# Designing a nanobody against a phenylacetic acid degradation-related protein

The target, a phenylacetic acid degradation-related protein from Bacillota, or possibly one domain of it: METWLVNKVEELFKNNPLSSRLDINILSLGHGEVTMSMPITNEIHTNVYGFIHGGSFSTLADSVMGVACLTVGKLVVTSDMSVKFISNSKTSPEIIGLGKIIHNGKNLIITEAEIRDKNQHLLVKAQGSYFVQGSIEKASLL

The starting binder, a nanobody (VHH): QVQLVESGGGLVQPGRSLRLSCAASGYDIRLSAVAWYRQAPGKQRELVASIYISGRTKYADSVKGRFTISRDNGKNTVYLQMNSLKPEDTAVYYCNVEALGYWGQGTQVTVSS

A model of the two together, with the target as the first chain:
Amino acid sequence: METWLVNKVEELFKNNPLSSRLDINILSLGHGEVTMSMPITNEIHTNVYGFIHGGSFSTLADSVMGVACLTVGKLVVTSDMSVKFISNSKTSPEIIGLGKIIHNGKNLIITEAEIRDKNQHLLVKAQGSYFVQGSIEKASLL
Amino acid sequence: QVQLVESGGGLVQPGRSLRLSCAASGYDIRLSAVAWYRQAPGKQRELVASIYISGRTKYADSVKGRFTISRDNGKNTVYLQMNSLKPEDTAVYYCNVEALGYWGQGTQVTVSS
């Protein structure tokens, strides 16, 4: 990835209010592949029983899949997302999401995601579709 | 072939400073968060500091205000400035490309009178 695209992807993600409020961080950017972390803070990321909230999982999954589209230079909105909640963790201080493009279509991008704890135990599998709204432009930095 | 090479460790007196370097080759550190970890004898490896692609940083409570992580993307290098060193900072220090599991071989830091 070129430096200008890395900077643009990070700037776009940084300005996302929901991911910022959940303290989601980009760990790595590749071509059509993204890894992110999300800390698990009680009363922010957990339900009333102390389990990780399904919404927290879903936000991390949507983030890694959506940003994967940005890494191939495409601005997107979520069309649909299917999330399978396989397991949960009460003791992990952080969860890690990995998003990958399966199909890079002109108008529709298909992605998948996995979420694991720090011991690499699988917590979530997801798939999503993203409508292409346009291309990321280098000159938009002006 | 990805390599991370730590340097700058040594023996110093309490209250002194060291600057550690982590030079990367075969991988562009602009693409990943990088962290410093440390491991004292008989203890588990612990996170010391992280620097994200955005330049945002995070620190363990035990080093806040004393240690500063930074990166120079042009030199493909990450630094750890360690000020006001204490005996409990004695450890082997490792750099790590977090998401990809690449580790350096470590550099020894010893803080002793």

The site centres on a target strand running from N25 to L29, with T35 on another strand, D23 in a loop, and T3 and E10 on a helix. Residues are numbered sequentially along each chain, without an antibody numbering scheme. Every structure and binding outcome here is a computational prediction, and none comes from an experiment.

At the start, the binder's first binding loop, CDR1, pairs with the target strand: binder L31 and A33 make backbone-to-backbone hydrogen bonds with target L29 and L27, respectively. Side chains from CDR2 and CDR3 settle around this pairing. Each candidate is made from the current lead, the best design so far, and compared with it. Changes always refer to the binder.

## Candidate 1: K58L

Does K58L compromise binding? Yes, binding is predicted to suffer, and the starting design remains the current lead.

Binder K58, in CDR2, only grazes target D23 and N25. With leucine there, the complex can no longer be modelled with confidence. A positive charge near an aspartate can help even without close contact, so the likely cost is the exchange of that charge for a greasy group beside a polar patch.

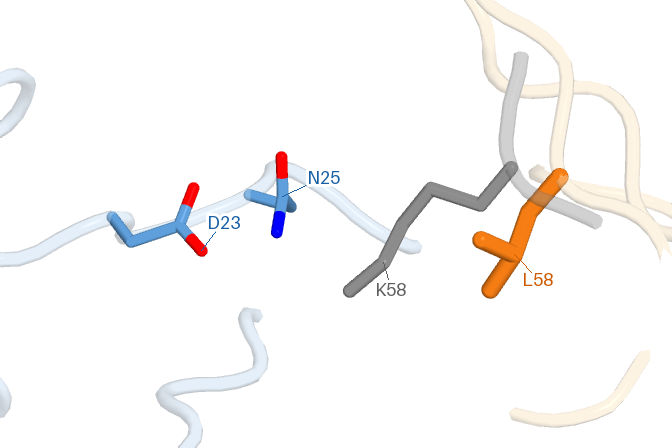
K58L near target D23 and N25, with the old side chain in gray, the new one in orange and the target's residues in blue. Each close-up shows one of several predicted models, with close polar atoms joined by dashes; a bond that most other predictions lack is treated as absent in the text.

## Candidate 2: G101D

Is G101D harmful or helpful? Neither, apparently: predicted binding is about the same, and the change is not kept.

Position 101, in CDR3, has no lasting contact with the target as either glycine or aspartate. Elsewhere, binder I53 comes to rest against target E10, with no clear benefit. In this design the added carboxylate appears to have no partner across the interface.

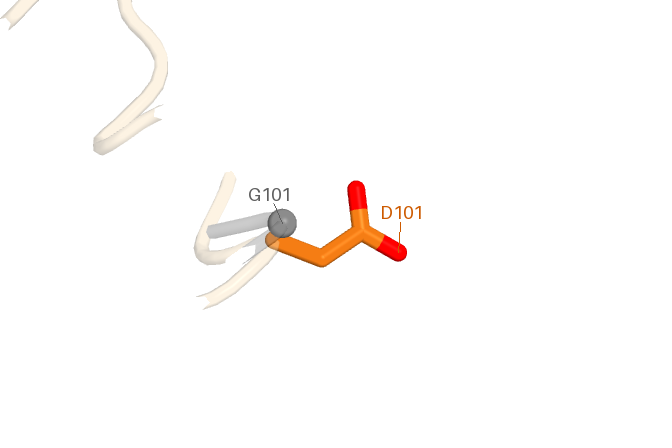
G101D, with no target residue close enough to be drawn.

## Candidate 3: L31V/A99Y

How is binding affected by L31V/A99Y? Negatively, according to the prediction, so the current lead stands.

Binder L31 supplies a backbone pairing with target L29, while A99, in CDR3, fits against target L27 and T35. The double variant has no reliable placement on the target. Tyrosine may be too large for the space alanine fills, or valine's branching close to the backbone may disturb CDR1. Because the changes come together, neither can be singled out.

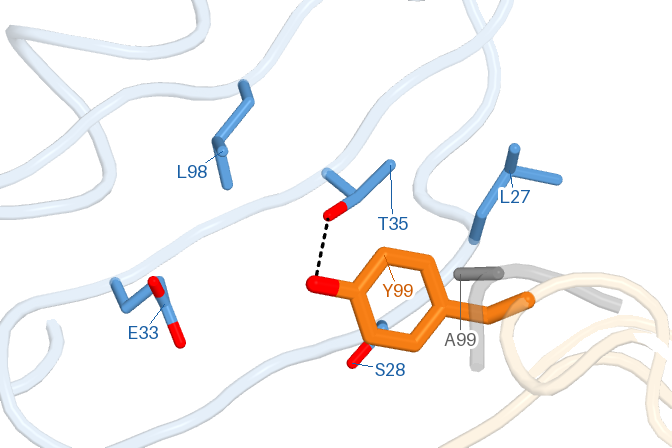
A99Y among target L27, S28, E33, T35 and L98.

## Candidate 4: Y52S

What happens to affinity when Y52S is introduced? Predicted affinity falls, and Y52 stays.

The ring of binder Y52, in CDR2, lies across target N25 and L27, which point out from the same face of the strand. With serine, the binder's position becomes uncertain. Serine still has a hydroxyl but offers little surface, which suggests that the broad ring is what matters here.

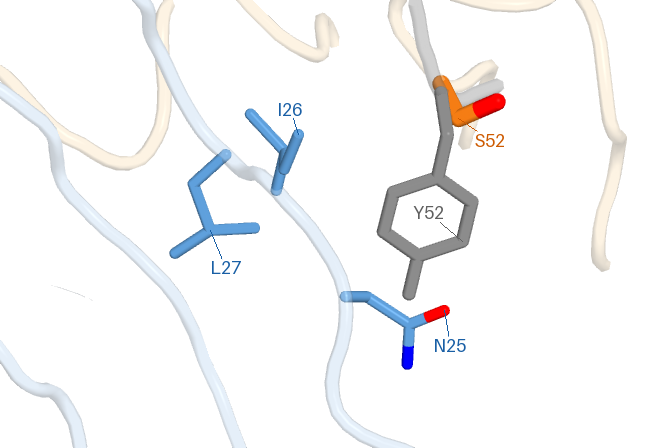
Y52S beside target N25, I26 and L27.

## Candidate 5: S32G

Does binding get worse or better with S32G? Worse, most likely, by the computed comparison, so the starting design is still the current lead.

Binder S32 hydrogen-bonds to the backbone of target L27 and sits between the two CDR1 residues that pair with the strand. The glycine variant yields no trustworthy model of the complex. Glycine removes the side chain and frees the backbone, and either effect could unsettle a segment that must hold its shape.

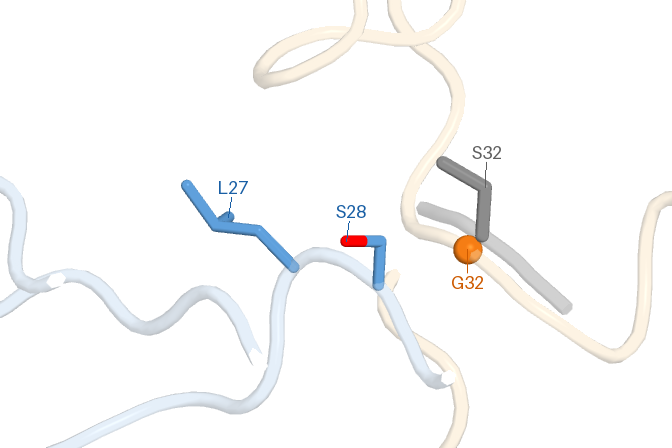
S32G next to target L27 and S28.

## Candidate 6: E98P/L100Y

Does E98P/L100Y compromise binding? It doesn't; it is predicted to strengthen it, and this candidate becomes the current lead.

Neither binder E98 nor L100, both in CDR3, has a persistent target contact. After the changes, P98 rests on target L27, and Y100 both leans on target S28 and hydrogen-bonds to it. Elsewhere, binder I53 meets target E10 and binder K58 forms a salt bridge with target D23, while binder S32 gives up its hydrogen bond to the target L27 backbone.

Proline offers a nonpolar ring and may stiffen the loop, while tyrosine combines a flat surface with a hydroxyl suited to a serine. Both plausibly help, but this comparison cannot divide the credit.

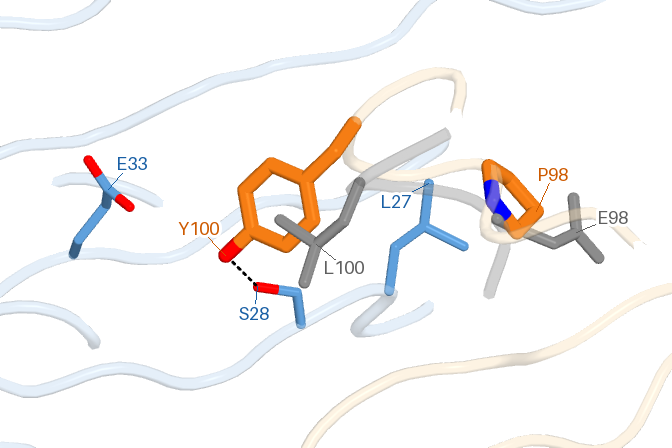
E98P/L100Y with target L27, S28 and E33.

## Candidate 7: R30E

Is R30E harmful or helpful? Harmful, apparently, as modelled binding weakens; the current lead keeps R30.

Binder R30, in CDR1, hydrogen-bonds to target T3 and to the backbone of target M1. Glutamate makes neither bond and merely brushes T3. It is shorter than arginine, lacks its hydrogen-bond donors and brings a negative charge near target E2, all of which could make it a poor match for the start of the target chain.

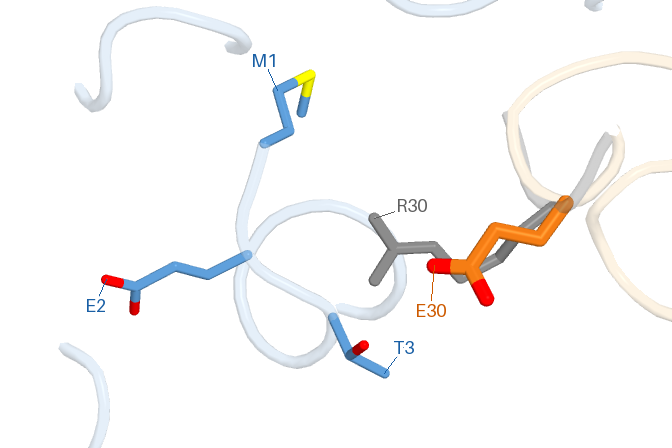
R30E near target M1, E2 and T3.

## Candidate 8: G101D

How is binding affected by G101D, now that the binder carries E98P/L100Y? Positively, in the prediction, and D101 joins the current lead.

Position 101 again makes no stable target contact before or after the change, so the contacts do not explain the gain. Aspartate might restrain the remodelled CDR3 better than glycine, but that is conjecture. The contrast with candidate 2 shows that the same change can fare differently once its neighbours differ.

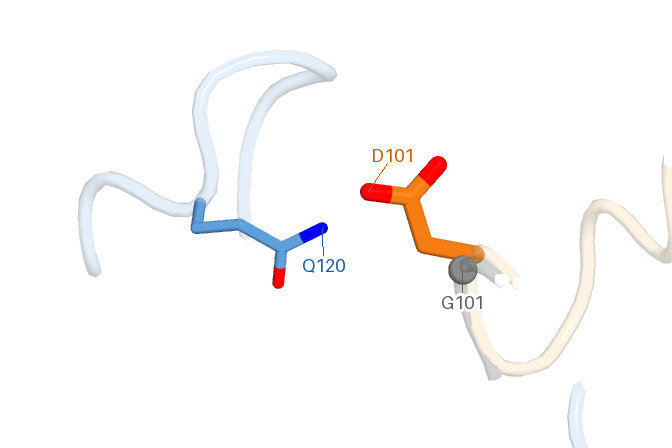
G101D with target Q120.

## Candidate 9: S32V

What happens to affinity when S32V is introduced? Predicted affinity rises, making this the current lead, with S32V/E98P/L100Y/G101D.

By now binder S32 simply lies against target S28, and valine does the same. No new contact accounts for the improvement. Valine does favor an extended backbone, however, and may brace CDR1 for pairing with the target strand. That reading also fits the poorer result with flexible glycine in candidate 5.

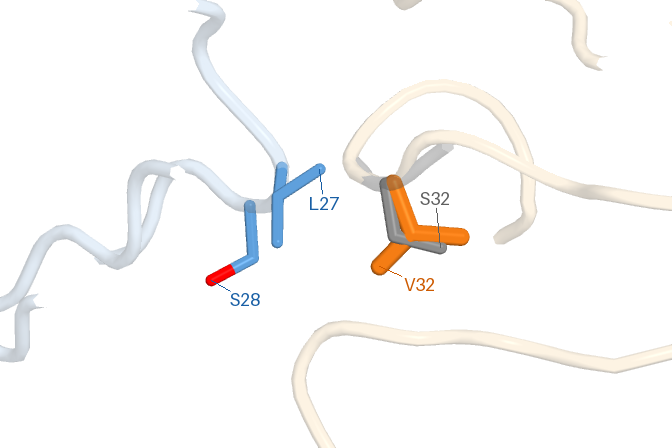
S32V beside target L27 and S28.

## Candidate 10: S54H

Does binding get worse or better with S54H? Most likely worse, the prediction says, and S54 is retained.

Binder S54, in CDR2, is only just in reach of target E10. Histidine presses against target E10 and N25 and hydrogen-bonds to N25. Other binder residues gain contacts too: Y52 with target L27, I53 with target I26, and R56 through a salt bridge to target D23. Binder R30, though, loses its bond to the target M1 backbone.

More contacts need not mean a better design. The larger side chain may nudge the binder out of its preferred seat, although the contacts alone do not settle this.

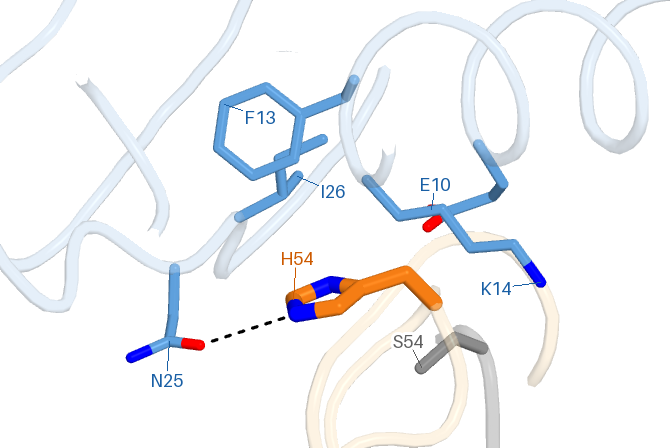
S54H among target E10, F13, K14, N25 and I26.

## Candidate 11: A99K

Does A99K compromise binding? Yes, predicted binding is severely compromised, and the current lead is unchanged.

Binder A99 nestles against target L27 and T35. Lysine keeps T35 and hydrogen-bonds to it, but trades L27 for target S28. The neighbouring binder Y100 loses both its packing and its hydrogen bond with S28, and binder R30 loses its bond to target M1. New packing by binder R30, Y52 and I53, on target T3, L27 and I26 respectively, does not compensate.

The long, charged side chain appears to displace Y100 from a spot better suited to a small residue at 99. The result for the tyrosine-bearing candidate 3 is consistent with that size limit.

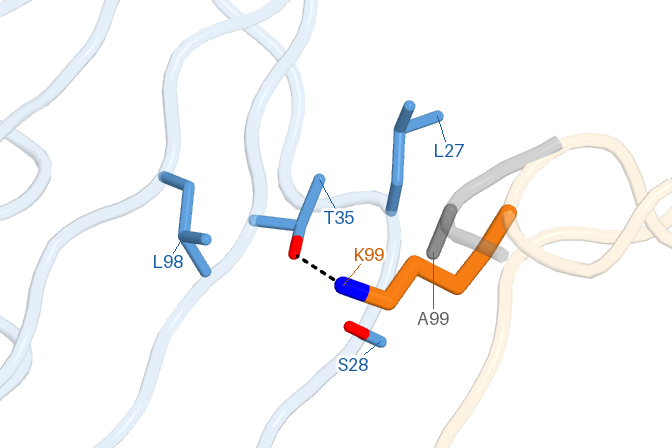
A99K with target L27, S28, T35 and L98.

## Candidate 12: Y100T

Is Y100T harmful or helpful? Harmful, apparently: computed binding declines, so Y100 stays.

Binder Y100 covers target S28 and hydrogen-bonds to it. Threonine has no consistent target contact, and binder V32 also parts from S28. Threonine carries a hydroxyl, but probably on too short a side chain. Leucine also makes no lasting contact from this position, so the tyrosine's reach and ring seem important. This single change supports a contribution from L100Y in candidate 6, while leaving that of E98P open.

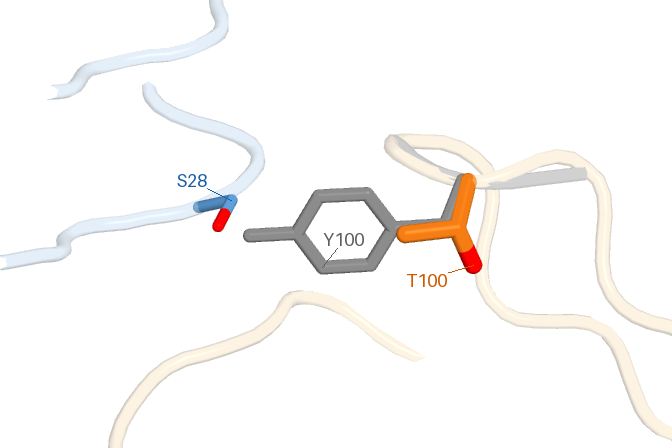
Y100T near target S28.

## Candidate 13: I53T

How is binding affected by I53T? Negatively, as modelled, and the current lead holds.

Binder I53, in CDR2, spans the target's helix and strand, touching E10, S28 and L29. Threonine instead hydrogen-bonds to target E10 and sits against target I26. Binder Y52 gains contact with target L27, and binder R56 forms a salt bridge with target D23. These gains apparently cannot replace isoleucine's nonpolar bulk against S28 and L29. A new hydrogen bond often earns little, since both partners could otherwise bond to water.

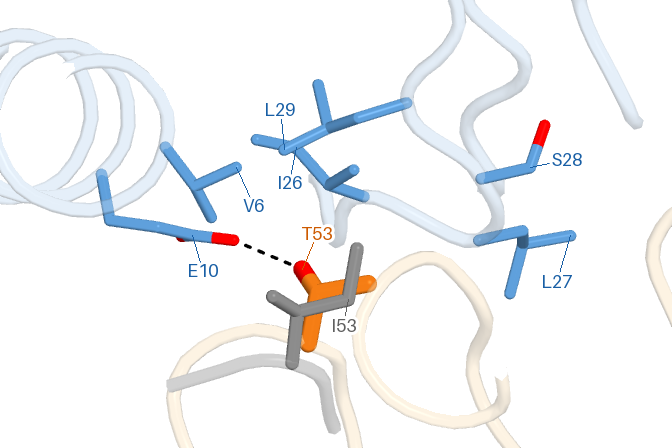
I53T among target V6, E10, I26, L27, S28 and L29.

## Candidate 14: S54R

What happens to affinity when S54R is introduced? Predicted affinity falls sharply, and serine is kept.

Where binder S54 skims target E10, arginine lies against it, yet forms no salt bridge despite the opposite charges. The contacts do not account for so large a drop. Taken with S54H, the result suggests that this position tolerates bulk poorly, even when the charge looks complementary.

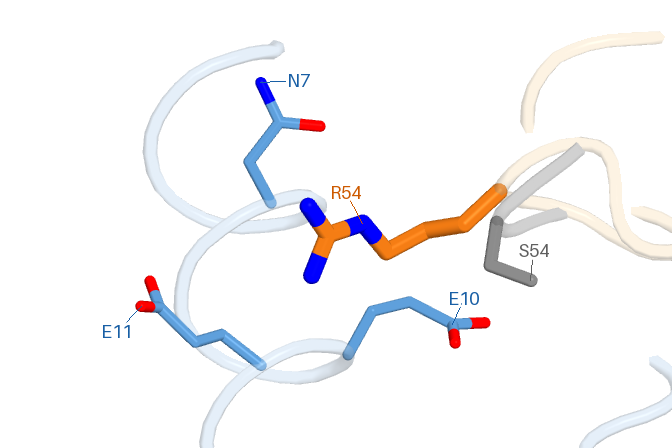
S54R near target N7, E10 and E11.

## Candidate 15: V32M/A33R

Does binding get worse or better with V32M/A33R? Much worse, most likely, going by the prediction, and neither change is adopted.

Binder V32 rests on target S28, while A33 both pairs with the backbone of target L27 and packs against that residue. With methionine and arginine, no dependable bound arrangement emerges. Two long side chains, one of them charged, probably crowd a segment that must approach the strand closely. Their separate effects are unknown.

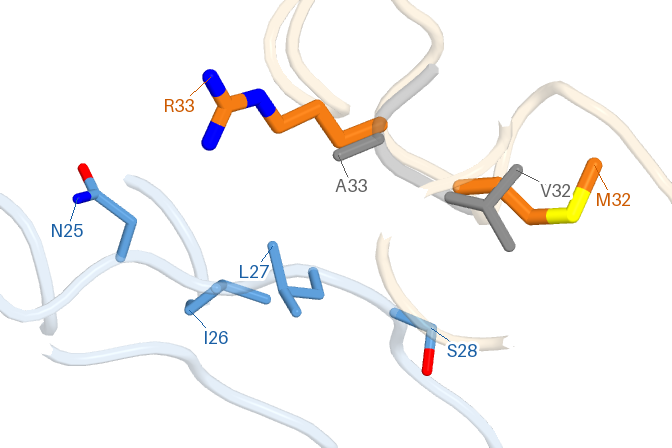
V32M/A33R along target N25, I26, L27 and S28.

## Candidate 16: Y52H/I53G

Does Y52H/I53G compromise binding? Yes, the predicted loss is large, and the current lead stays in place.

Binder Y52 lies on target N25, and I53 on target E10, S28 and L29. The variant cannot be placed on the target with any certainty. Histidine offers a smaller, more polar ring, and glycine removes the side chain altogether. Neither can be blamed alone, but the result agrees with Y52S and I53T, which also reduce the packing surface of CDR2.

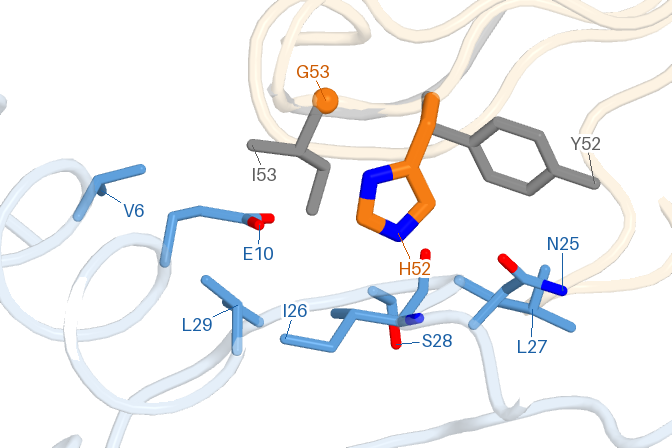
Y52H/I53G laid onto the earlier design's pose, with target V6, E10 and N25 to L29.

## The best design

Candidate 9, carrying S32V/E98P/L100Y/G101D, is the best overall: QVQLVESGGGLVQPGRSLRLSCAASGYDIRLVAVAWYRQAPGKQRELVASIYISGRTKYADSVKGRFTISRDNGKNTVYLQMNSLKPEDTAVYYCNVPAYDYWGQGTQVTVSS

It is predicted to bind far better than the starting design, and its interface is modelled with confidence. The CDR1 backbone pairing survives, and target S28 now contacts binder V32, I53 and Y100. The model also shows a hydrogen bond from binder framework residue Y37 to target K118.

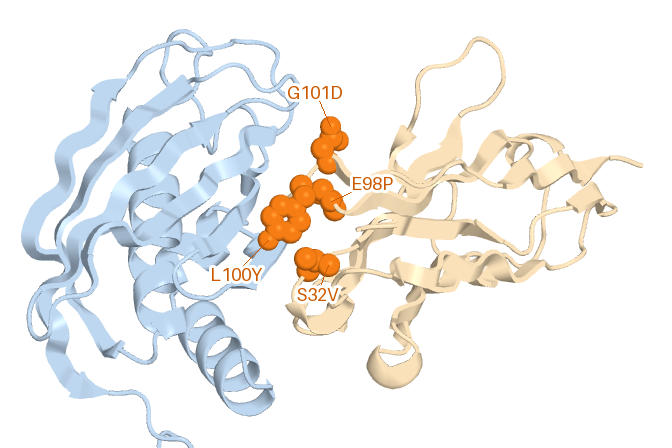
The whole final complex, with the target in pale blue, the binder in pale orange and the side chains that differ from the start as orange spheres.

## What this target wants from a binder

The predictions favor a binder that pairs its backbone with target L27 and L29 through positions 31 and 33, with a compact, branched valine between them at 32. Around that core, they favor a broad aromatic ring at binder 52 over target N25, a nonpolar isoleucine at 53 against target E10, S28 and L29, a small alanine at 99 against target L27 and T35, and a tyrosine at 100 that reaches target S28.

At the edges, the preferred binder side chains are basic: R30 bonds to the backbone of target M1, K58 pairs with target D23, and R56, which is never varied, bonds to target N25. Binder P98 is supported only in combination with Y100, and D101 is favored only with that pair present.

The predictions argue against bulk at binder 54 and 99, long side chains at 32 and 33 together, glycine at 32, smaller or more polar residues at 52, 53 and 100, an acid at 30 and leucine at 58. A close fit along the target strand appears to matter more than extra hydrogen bonds or an inviting opposite charge.